User: The target is a putative addiction module antidote protein from bacteria, and the binder is an antibody Fv.

Target sequence: MIKLSPYDTAHHLDSEEMIKEYLAATCEDGTPAEIARALGTIARARGITELSQKTGLPRQTIYKALSGEGNPELATITKVADALGLQLKIVPATKNKKDAA

Starting heavy (HC) and light (LC) chains: VH: DVQLQESGPSLVKPSQTLSLTCSVTGDSFSTESWSWIRKFPGNRLEYMGYVSKDGDTHYNPSLKSRISITRDTSKNQYYLDLNSVTTEDTATYYCANRGLTYWGQGTLVTVSA VL: DIVLTQSPATLSVTPGNSVSLSCRASQSVEVSLHWYQQKSHESPRLLIKYSKFRHSGIPSRFSGSGSGTDFTLSINSVETEDFGMYFCQQSMTQNLTFGGGTKLEIK

Backbone model:
Amino acid sequence: MIKLSPYDTAHHLDSEEMIKEYLAATCEDGTPAEIARALGTIARARGITELSQKTGLPRQTIYKALSGEGNPELATITKVADALGLQLKIVPATKNKKDAA
Amino acid sequence: DVQLQESGPSLVKPSQTLSLTCSVTGDSFSTESWSWIRKFPGNRLEYMGYVSKDGDTHYNPSLKSRISITRDTSKNQYYLDLNSVTTEDTATYYCANRGLTYWGQGTLVTVSA
Amino acid sequence: DIVLTQSPATLSVTPGNSVSLSCRASQSVEVSLHWYQQKSHESPRLLIKYSKFRHSGIPSRFSGSGSGTDFTLSINSVETEDFGMYFCQQSMTQNLTFGGGTKLEIK
């Protein structure tokens, strides 16, 4: 009997380069919900338990904030990004509109 | 880096099982998930499925339990078995990693009486 | 399954000119859309990851854009080695799917 695995695009993120590219692409054009889900996908690829330890946030707080179902606090997003080796920055607009978050 | 090579018969009769082997060189076999893809005449590509590092599988629903993908870590090989083939299964078969960044050269398999 | 529709099916171009190839998804794939080149008797070659990022070794004349359902591969100043088939591929779902391809040929 063939067993179907749960859906999870995290299986496609098999290198640090792909993780950076996935996140960068999402941040340029993504809605806040899409950005939160992308961080959640990266967190699952790296391990939620380890992320909880690095951020000091409970596992359920991370899961909820990164589900794409709600409005996570900026402080939470910043802590998660830092623990993943990422930095949240606001940069001046150069040509048109501000960079998407 | 990683190199993949398909091997197996180039001709299979209808109703038989098509069996292919992918040999992987490099140190990543046990940590990667491995896929099969085929290209039909007319340039249509179809993802067939994968086997994960833990042995879990996913199969394209269009193949309706005719497909089995297995692995043997001791040989750095993984396998495709496609049962009950018809002439519509004539295609070039490729092995690749799950991320589709590394591909084998492909092997043409013809299903003909 | 997510259907990827590529247009045009065939694109004739004189070397030195620029082209754009379209891929449209039947539902949002967010940024999980990748582009491949395949020349006759060769394996597919990964060009662009996650809509816009060139894979290692891909010339800068290749670029990608788009998100959601509408994606574009652009080739600036096409060279003779660029002729062949181009496929988009989505990784939003477990069952990966490919577009039907665009053939780039010399005019």

Where is the site?

Expert: It is mostly helical, including His11, His12, Met18, Tyr22, Ala25, Arg37 and the acidic Glu17, Glu21, Glu28 and Asp29. Loops contribute Tyr7, Leu13 and Asp14. Numbering is sequential along each chain, and residues without HC or LC are the target's. All structures and outcomes here are computed, not measured.

User: What happens with LC glutamate 30 to glutamine, tyrosine 50 to leucine and lysine 52 to leucine?

Expert: Predicted affinity decreases sharply, and no reliable pose emerges. Originally, LC Glu30 pairs with Arg37, LC Tyr50 lies against Leu13, Met18, Glu21 and Tyr22, and LC Lys52 forms salt bridges with Glu28 and Asp29. Removing an aromatic ring and two charges together is probably too much. The starting design stays.

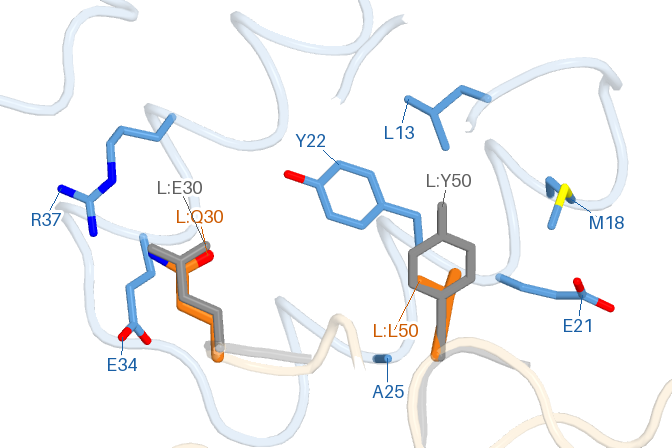
LC tyrosine 50 to leucine and glutamate 30 to glutamine, overlaid on the earlier pose near Tyr22 and Arg37, with old side chains gray, new ones orange and target residues blue. Only one of the repeated predictions is pictured each time, with dashes for its possible hydrogen bonds; the discussion ignores those that don't recur across predictions.

User: And HC threonine 57 to leucine with LC serine 32 to tryptophan?

Expert: This step is predicted to strengthen binding, giving the best design so far. LC Ser32 only grazes Tyr22, whereas tryptophan's broad ring packs against Thr9, His12, Leu13 and Tyr22. Hydrogen bonds also appear from LC Lys52 to the Ala25 backbone and from the LC Ser91 backbone to Tyr7. HC 57 makes no consistent contact either way, so tryptophan is the likelier cause. Both edits carry forward.

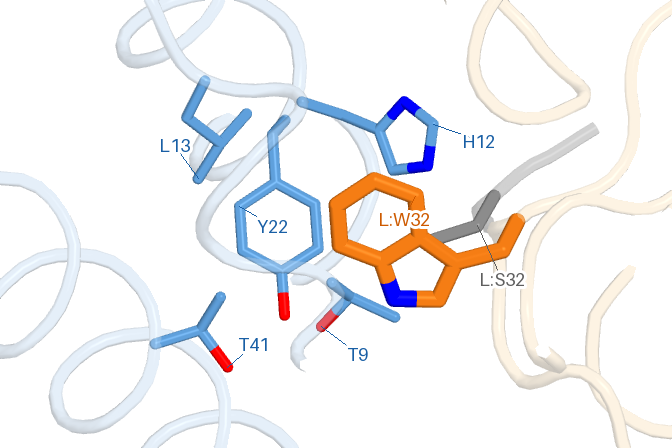
LC serine 32 to tryptophan, with Thr9, His12, Leu13 and Tyr22.

User: What about LC serine 91 to tyrosine and methionine 92 to valine?

Expert: The pair is predicted to be neutral and is not kept. LC 91 still meets His12 and bonds to Tyr7 through its backbone, which needs no particular side chain. LC 92 skims Tyr7 and Thr9 as before.

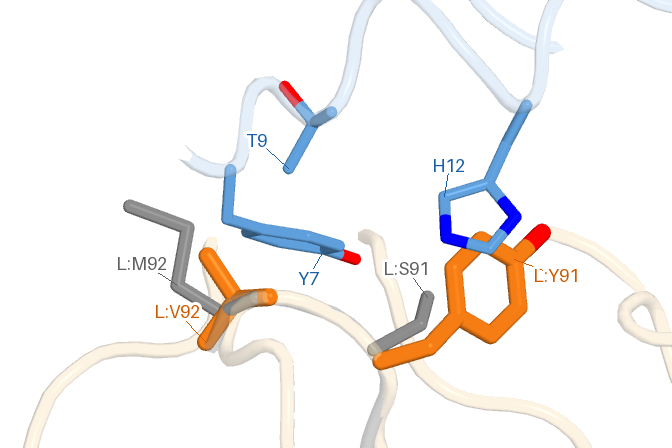
LC serine 91 to tyrosine and methionine 92 to valine, with Tyr7, Thr9 and His12.

User: How do HC arginine 98 to alanine and LC phenylalanine 53 to glutamate fare?

Expert: They make a poorer predicted binder and are dropped. LC 53 still lies against Glu21, but now puts one negative charge beside another, which plausibly repels. HC 98 also gives up light contacts with Tyr7 and His11, so either edit could contribute.

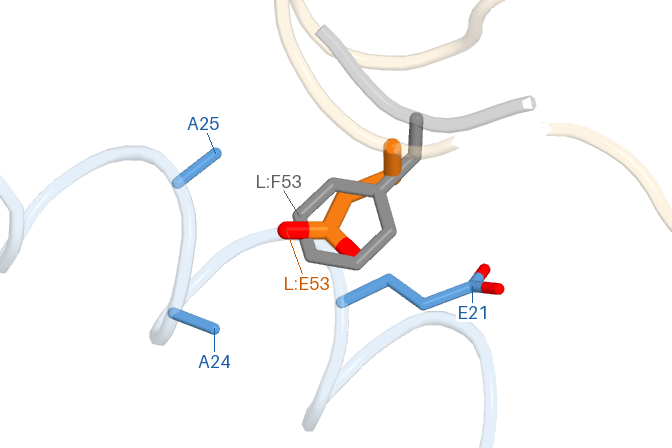
LC phenylalanine 53 to glutamate, with Glu21, Ala24 and Ala25.

User: What of LC lysine 52 to leucine with leucine 96 to isoleucine?

Expert: That is a large predicted loss, so neither stays. The pose changes, and LC 52 lands against Glu34, without its salt bridges to Glu28 and Asp29 or its bond to the Ala25 backbone. Leucine can supply none of these. LC 96 loses only a faint touch on Tyr7, which points to the missing lysine.

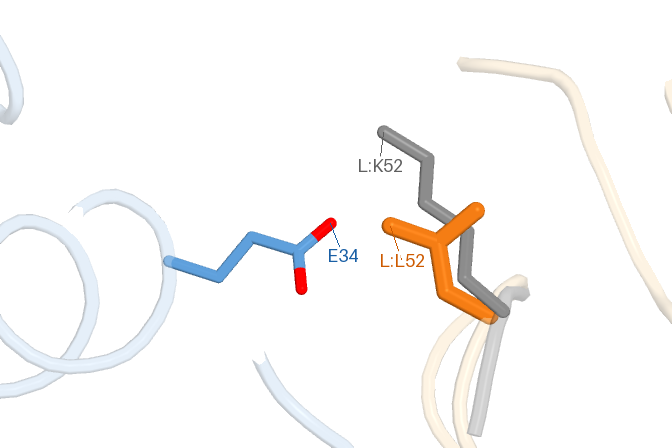
LC lysine 52 to leucine near Glu34, with the old binder overlaid on the new pose.

User: And HC tyrosine 50 to tryptophan with LC threonine 93 to serine?

Expert: Predicted affinity is essentially unchanged, and neither is adopted. HC 50 has no stable contact with either ring, and LC 93 just brushes Tyr7 with or without its methyl group.

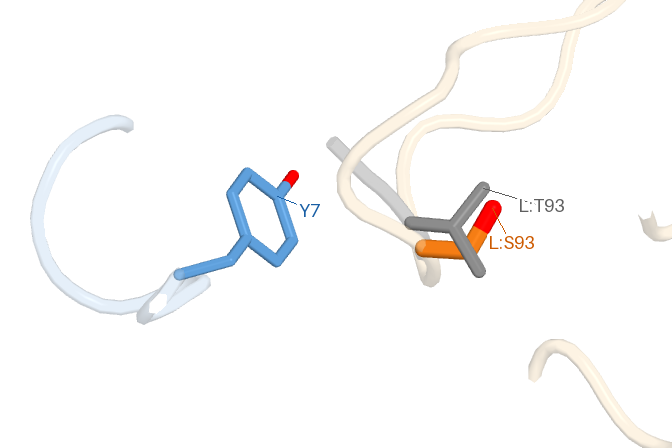
LC threonine 93 to serine, beside Tyr7.

User: What do LC lysine 49 to arginine and lysine 52 to tyrosine do?

Expert: They are predicted to weaken binding and are set aside. LC Arg49 keeps the salt bridge to Glu21 and adds packing on Met18. LC Tyr52 rests on Ala25 and Glu28 and hydrogen-bonds to Asp29, but lacks lysine's salt bridges and backbone bond. A neutral ring seems a poor substitute beside two acids.

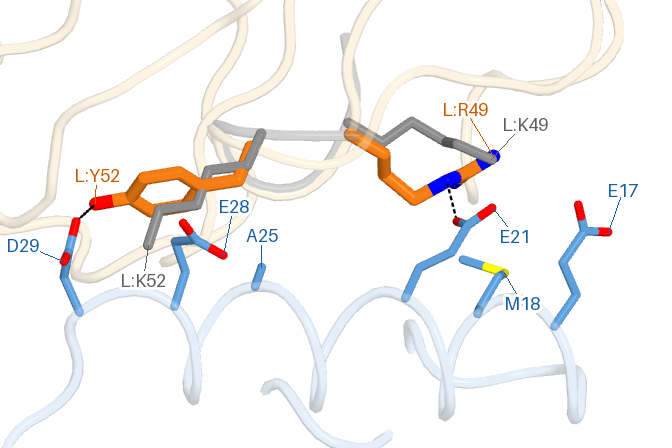
LC lysine 52 to tyrosine and lysine 49 to arginine, with Glu21, Glu28 and Asp29.

User: How about HC aspartate 56 to tyrosine, with LC tryptophan 32 to leucine and tyrosine 50 to tryptophan?

Expert: The combination is predicted to be deleterious and is discarded. HC Tyr56 settles against Ser5, and LC Trp50 adds Leu13 to its contacts with Glu21 and Tyr22. However, the smaller LC Leu32 reaches only Tyr22, and LC Lys52 loses its bond to the Ala25 backbone. These losses may outweigh the new packing.

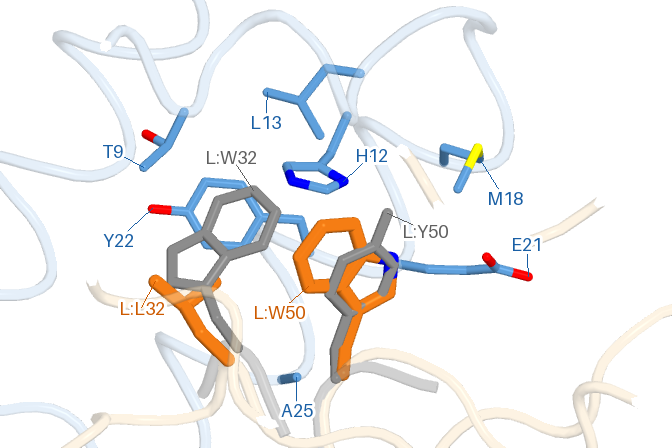
LC tyrosine 50 to tryptophan and tryptophan 32 to leucine, with His12, Leu13, Glu21 and Tyr22.

User: And HC aspartate 56 to glycine and glycine 99 to tyrosine, with LC phenylalanine 53 to tryptophan?

Expert: There is no clear predicted gain or loss, so the best design so far stands. HC Tyr99 packs on His12, Asp14 and Met18 and hydrogen-bonds to Asp14 and the His11 backbone, where glycine has no lasting contact. LC Trp53 adds a hydrogen bond to Glu21 and packing on Ala24, while HC 56 loses a slight touch on Ser5. The added contacts don't explain the flat result.

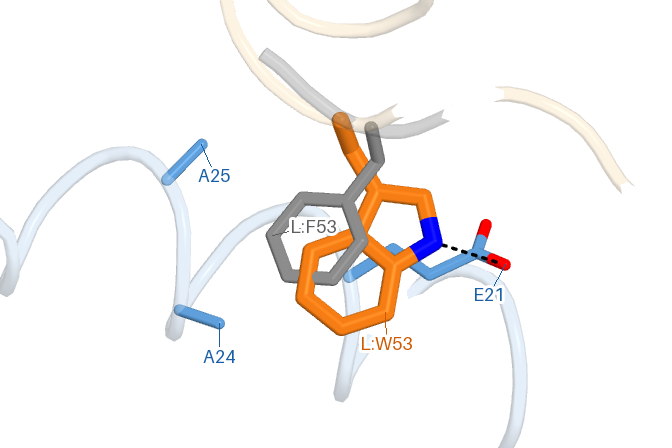
LC phenylalanine 53 to tryptophan, with Glu21, Ala24 and Ala25.

User: What about LC tryptophan 32 to asparagine and threonine 93 to serine?

Expert: Predicted affinity decreases, and both are dropped. Small, polar LC Asn32 leaves Thr9, His12 and Leu13 and scarcely reaches Tyr22. LC Lys52 again loses its backbone bond, although LC Lys49 and LC Tyr50 pick up contacts. LC Ser93 still brushes Tyr7 and was part of a neutral step earlier, so the lost ring is the probable cause.

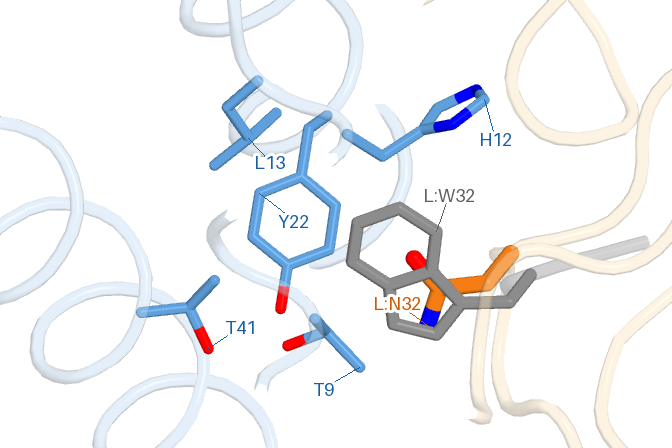
LC tryptophan 32 to asparagine, with Thr9, His12, Leu13 and Tyr22.

User: How do HC arginine 98 to isoleucine, LC lysine 49 to isoleucine and LC lysine 52 to arginine fare?

Expert: The result is a poorer predicted binder, so none is retained. Uncharged LC Ile49 forfeits the salt bridge to Glu21. LC Arg52 still pairs with Glu28 and Asp29 but misses the Ala25 backbone, and HC 98 stays marginal near His11 and His12. Losing positive charge against this acidic surface may matter, though no edit is isolated.

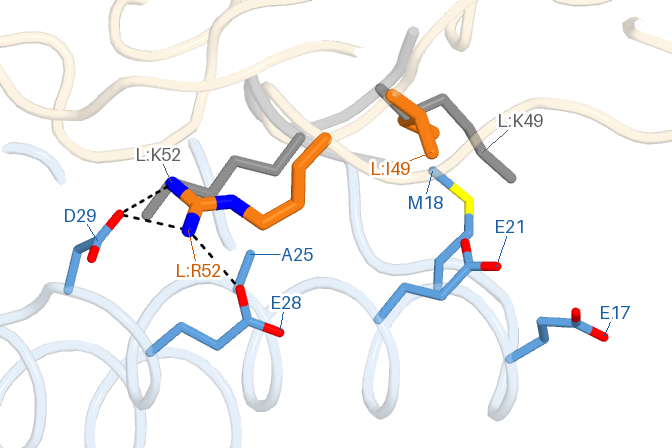
LC lysine 52 to arginine and lysine 49 to isoleucine, with Glu21, Ala25, Glu28 and Asp29.

User: And HC arginine 98 to lysine with glycine 99 to histidine?

Expert: Predicted affinity increases, and both join the best design so far. Where arginine only skims the target, HC Lys98 forms a salt bridge with Asp14 and bonds to the His11 backbone. HC His99, replacing a disengaged glycine, packs on His12 and Met18 and hydrogen-bonds to Asp14 and the His12 backbone. Hydrogen-bond donors suit these carbonyls and this acid. Since HC Tyr99 also made contacts in a neutral step, the benefit may depend on this particular pairing.

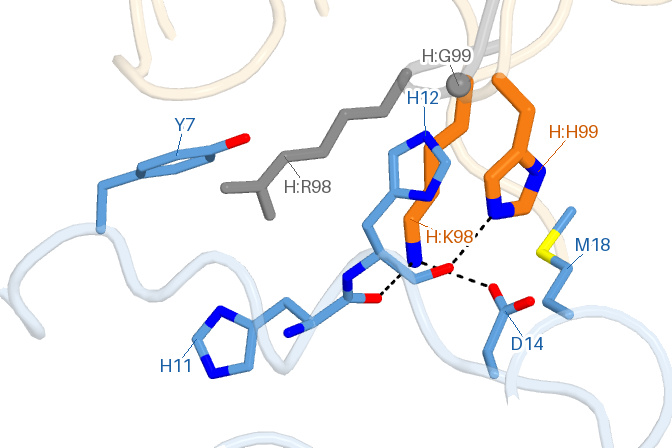
HC arginine 98 to lysine and glycine 99 to histidine, with His11, His12, Asp14 and Met18.

User: What about LC glutamate 30 to glutamine, phenylalanine 53 to alanine and glutamine 94 to leucine?

Expert: Together they are predicted to be beneficial, making a new best design so far. LC 30 trades its salt bridge with Arg37 for packing, LC 53 keeps Glu21 but leaves Ala24, and LC 94 remains against Tyr7. LC Ser67 gains a hydrogen bond to Asp29. Less negative charge near an acidic site might help, as might leucine against an aromatic ring, but the contacts don't settle why.

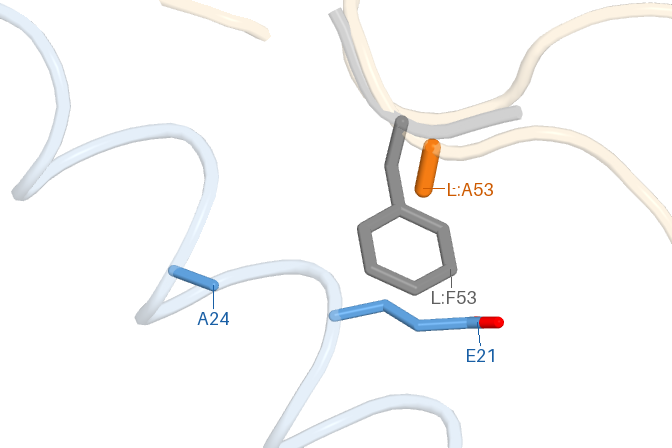
LC phenylalanine 53 to alanine, with Glu21 and Ala24.

User: And HC histidine 99 to leucine, with LC valine 31 to phenylalanine and serine 91 to valine?

Expert: These are predicted to weaken binding greatly and are not kept. No dependable pose remains to inspect. Leucine's side chain cannot reproduce the hydrogen bonds of HC His99, and phenylalanine may crowd the spot where LC Val31 meets Tyr22 and Ala25. LC 91 previously bonds to Tyr7 through its backbone, and valine's effect there is unclear.

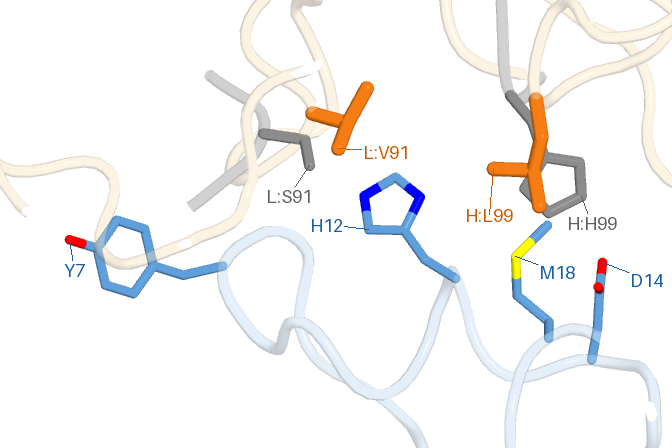
HC histidine 99 to leucine and LC serine 91 to valine, with Tyr7, His12, Asp14 and Met18.

User: What of LC valine 31 to threonine and tyrosine 50 to arginine?

Expert: Predicted affinity decreases steeply, with no trustworthy pose, and both are dropped. LC Val31 and LC Tyr50 flank Tyr22, also touching Ala25 and Glu21 respectively. Adding a hydroxyl and swapping a ring for a charge probably disrupts that largely nonpolar packing, even with an acid nearby.

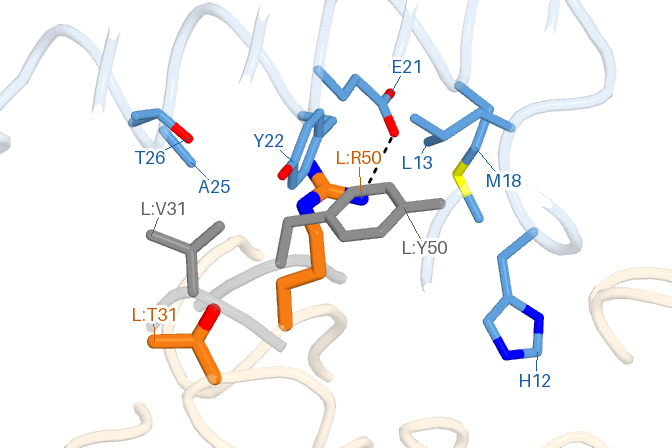
LC tyrosine 50 to arginine and valine 31 to threonine, with Glu21, Tyr22 and Ala25.

User: Which design is best overall, and what does this target want?

Expert: The best carries HC Leu57, Lys98 and His99 with LC Gln30, Trp32, Ala53 and Leu94. It is a far better predicted binder than the start, with a confidently modelled interface.

Its sequences: VH: DVQLQESGPSLVKPSQTLSLTCSVTGDSFSTESWSWIRKFPGNRLEYMGYVSKDGDLHYNPSLKSRISITRDTSKNQYYLDLNSVTTEDTATYYCANKHLTYWGQGTLVTVSA VL: DIVLTQSPATLSVTPGNSVSLSCRASQSVQVWLHWYQQKSHESPRLLIKYSKARHSGIPSRFSGSGSGTDFTLSINSVETEDFGMYFCQQSMTLNLTFGGGTKLEIK

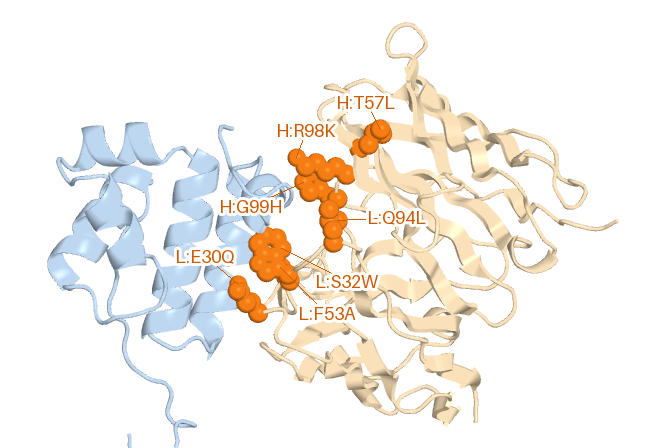
The final complex, with the target pale blue, the binder pale orange and side chains that differ from the start as orange spheres.

Although every step combines edits, the predictions favor a consistent pattern. Around Tyr22, they favor tryptophan at LC 32, tyrosine at LC 50 and compact, nonpolar valine at LC 31. The acidic helix suits lysines at LC 49, facing Glu21, and LC 52, facing Glu28, Asp29 and the Ala25 backbone. HC Lys98 and HC His99 supply donors for Asp14 and the His11 and His12 backbones. LC 30 needs no charge, and LC 53 needs no ring.

They disfavor shrinking LC 32, removing the ring at LC 50, replacing either LC lysine with an uncharged residue, and placing an acid beside Glu21.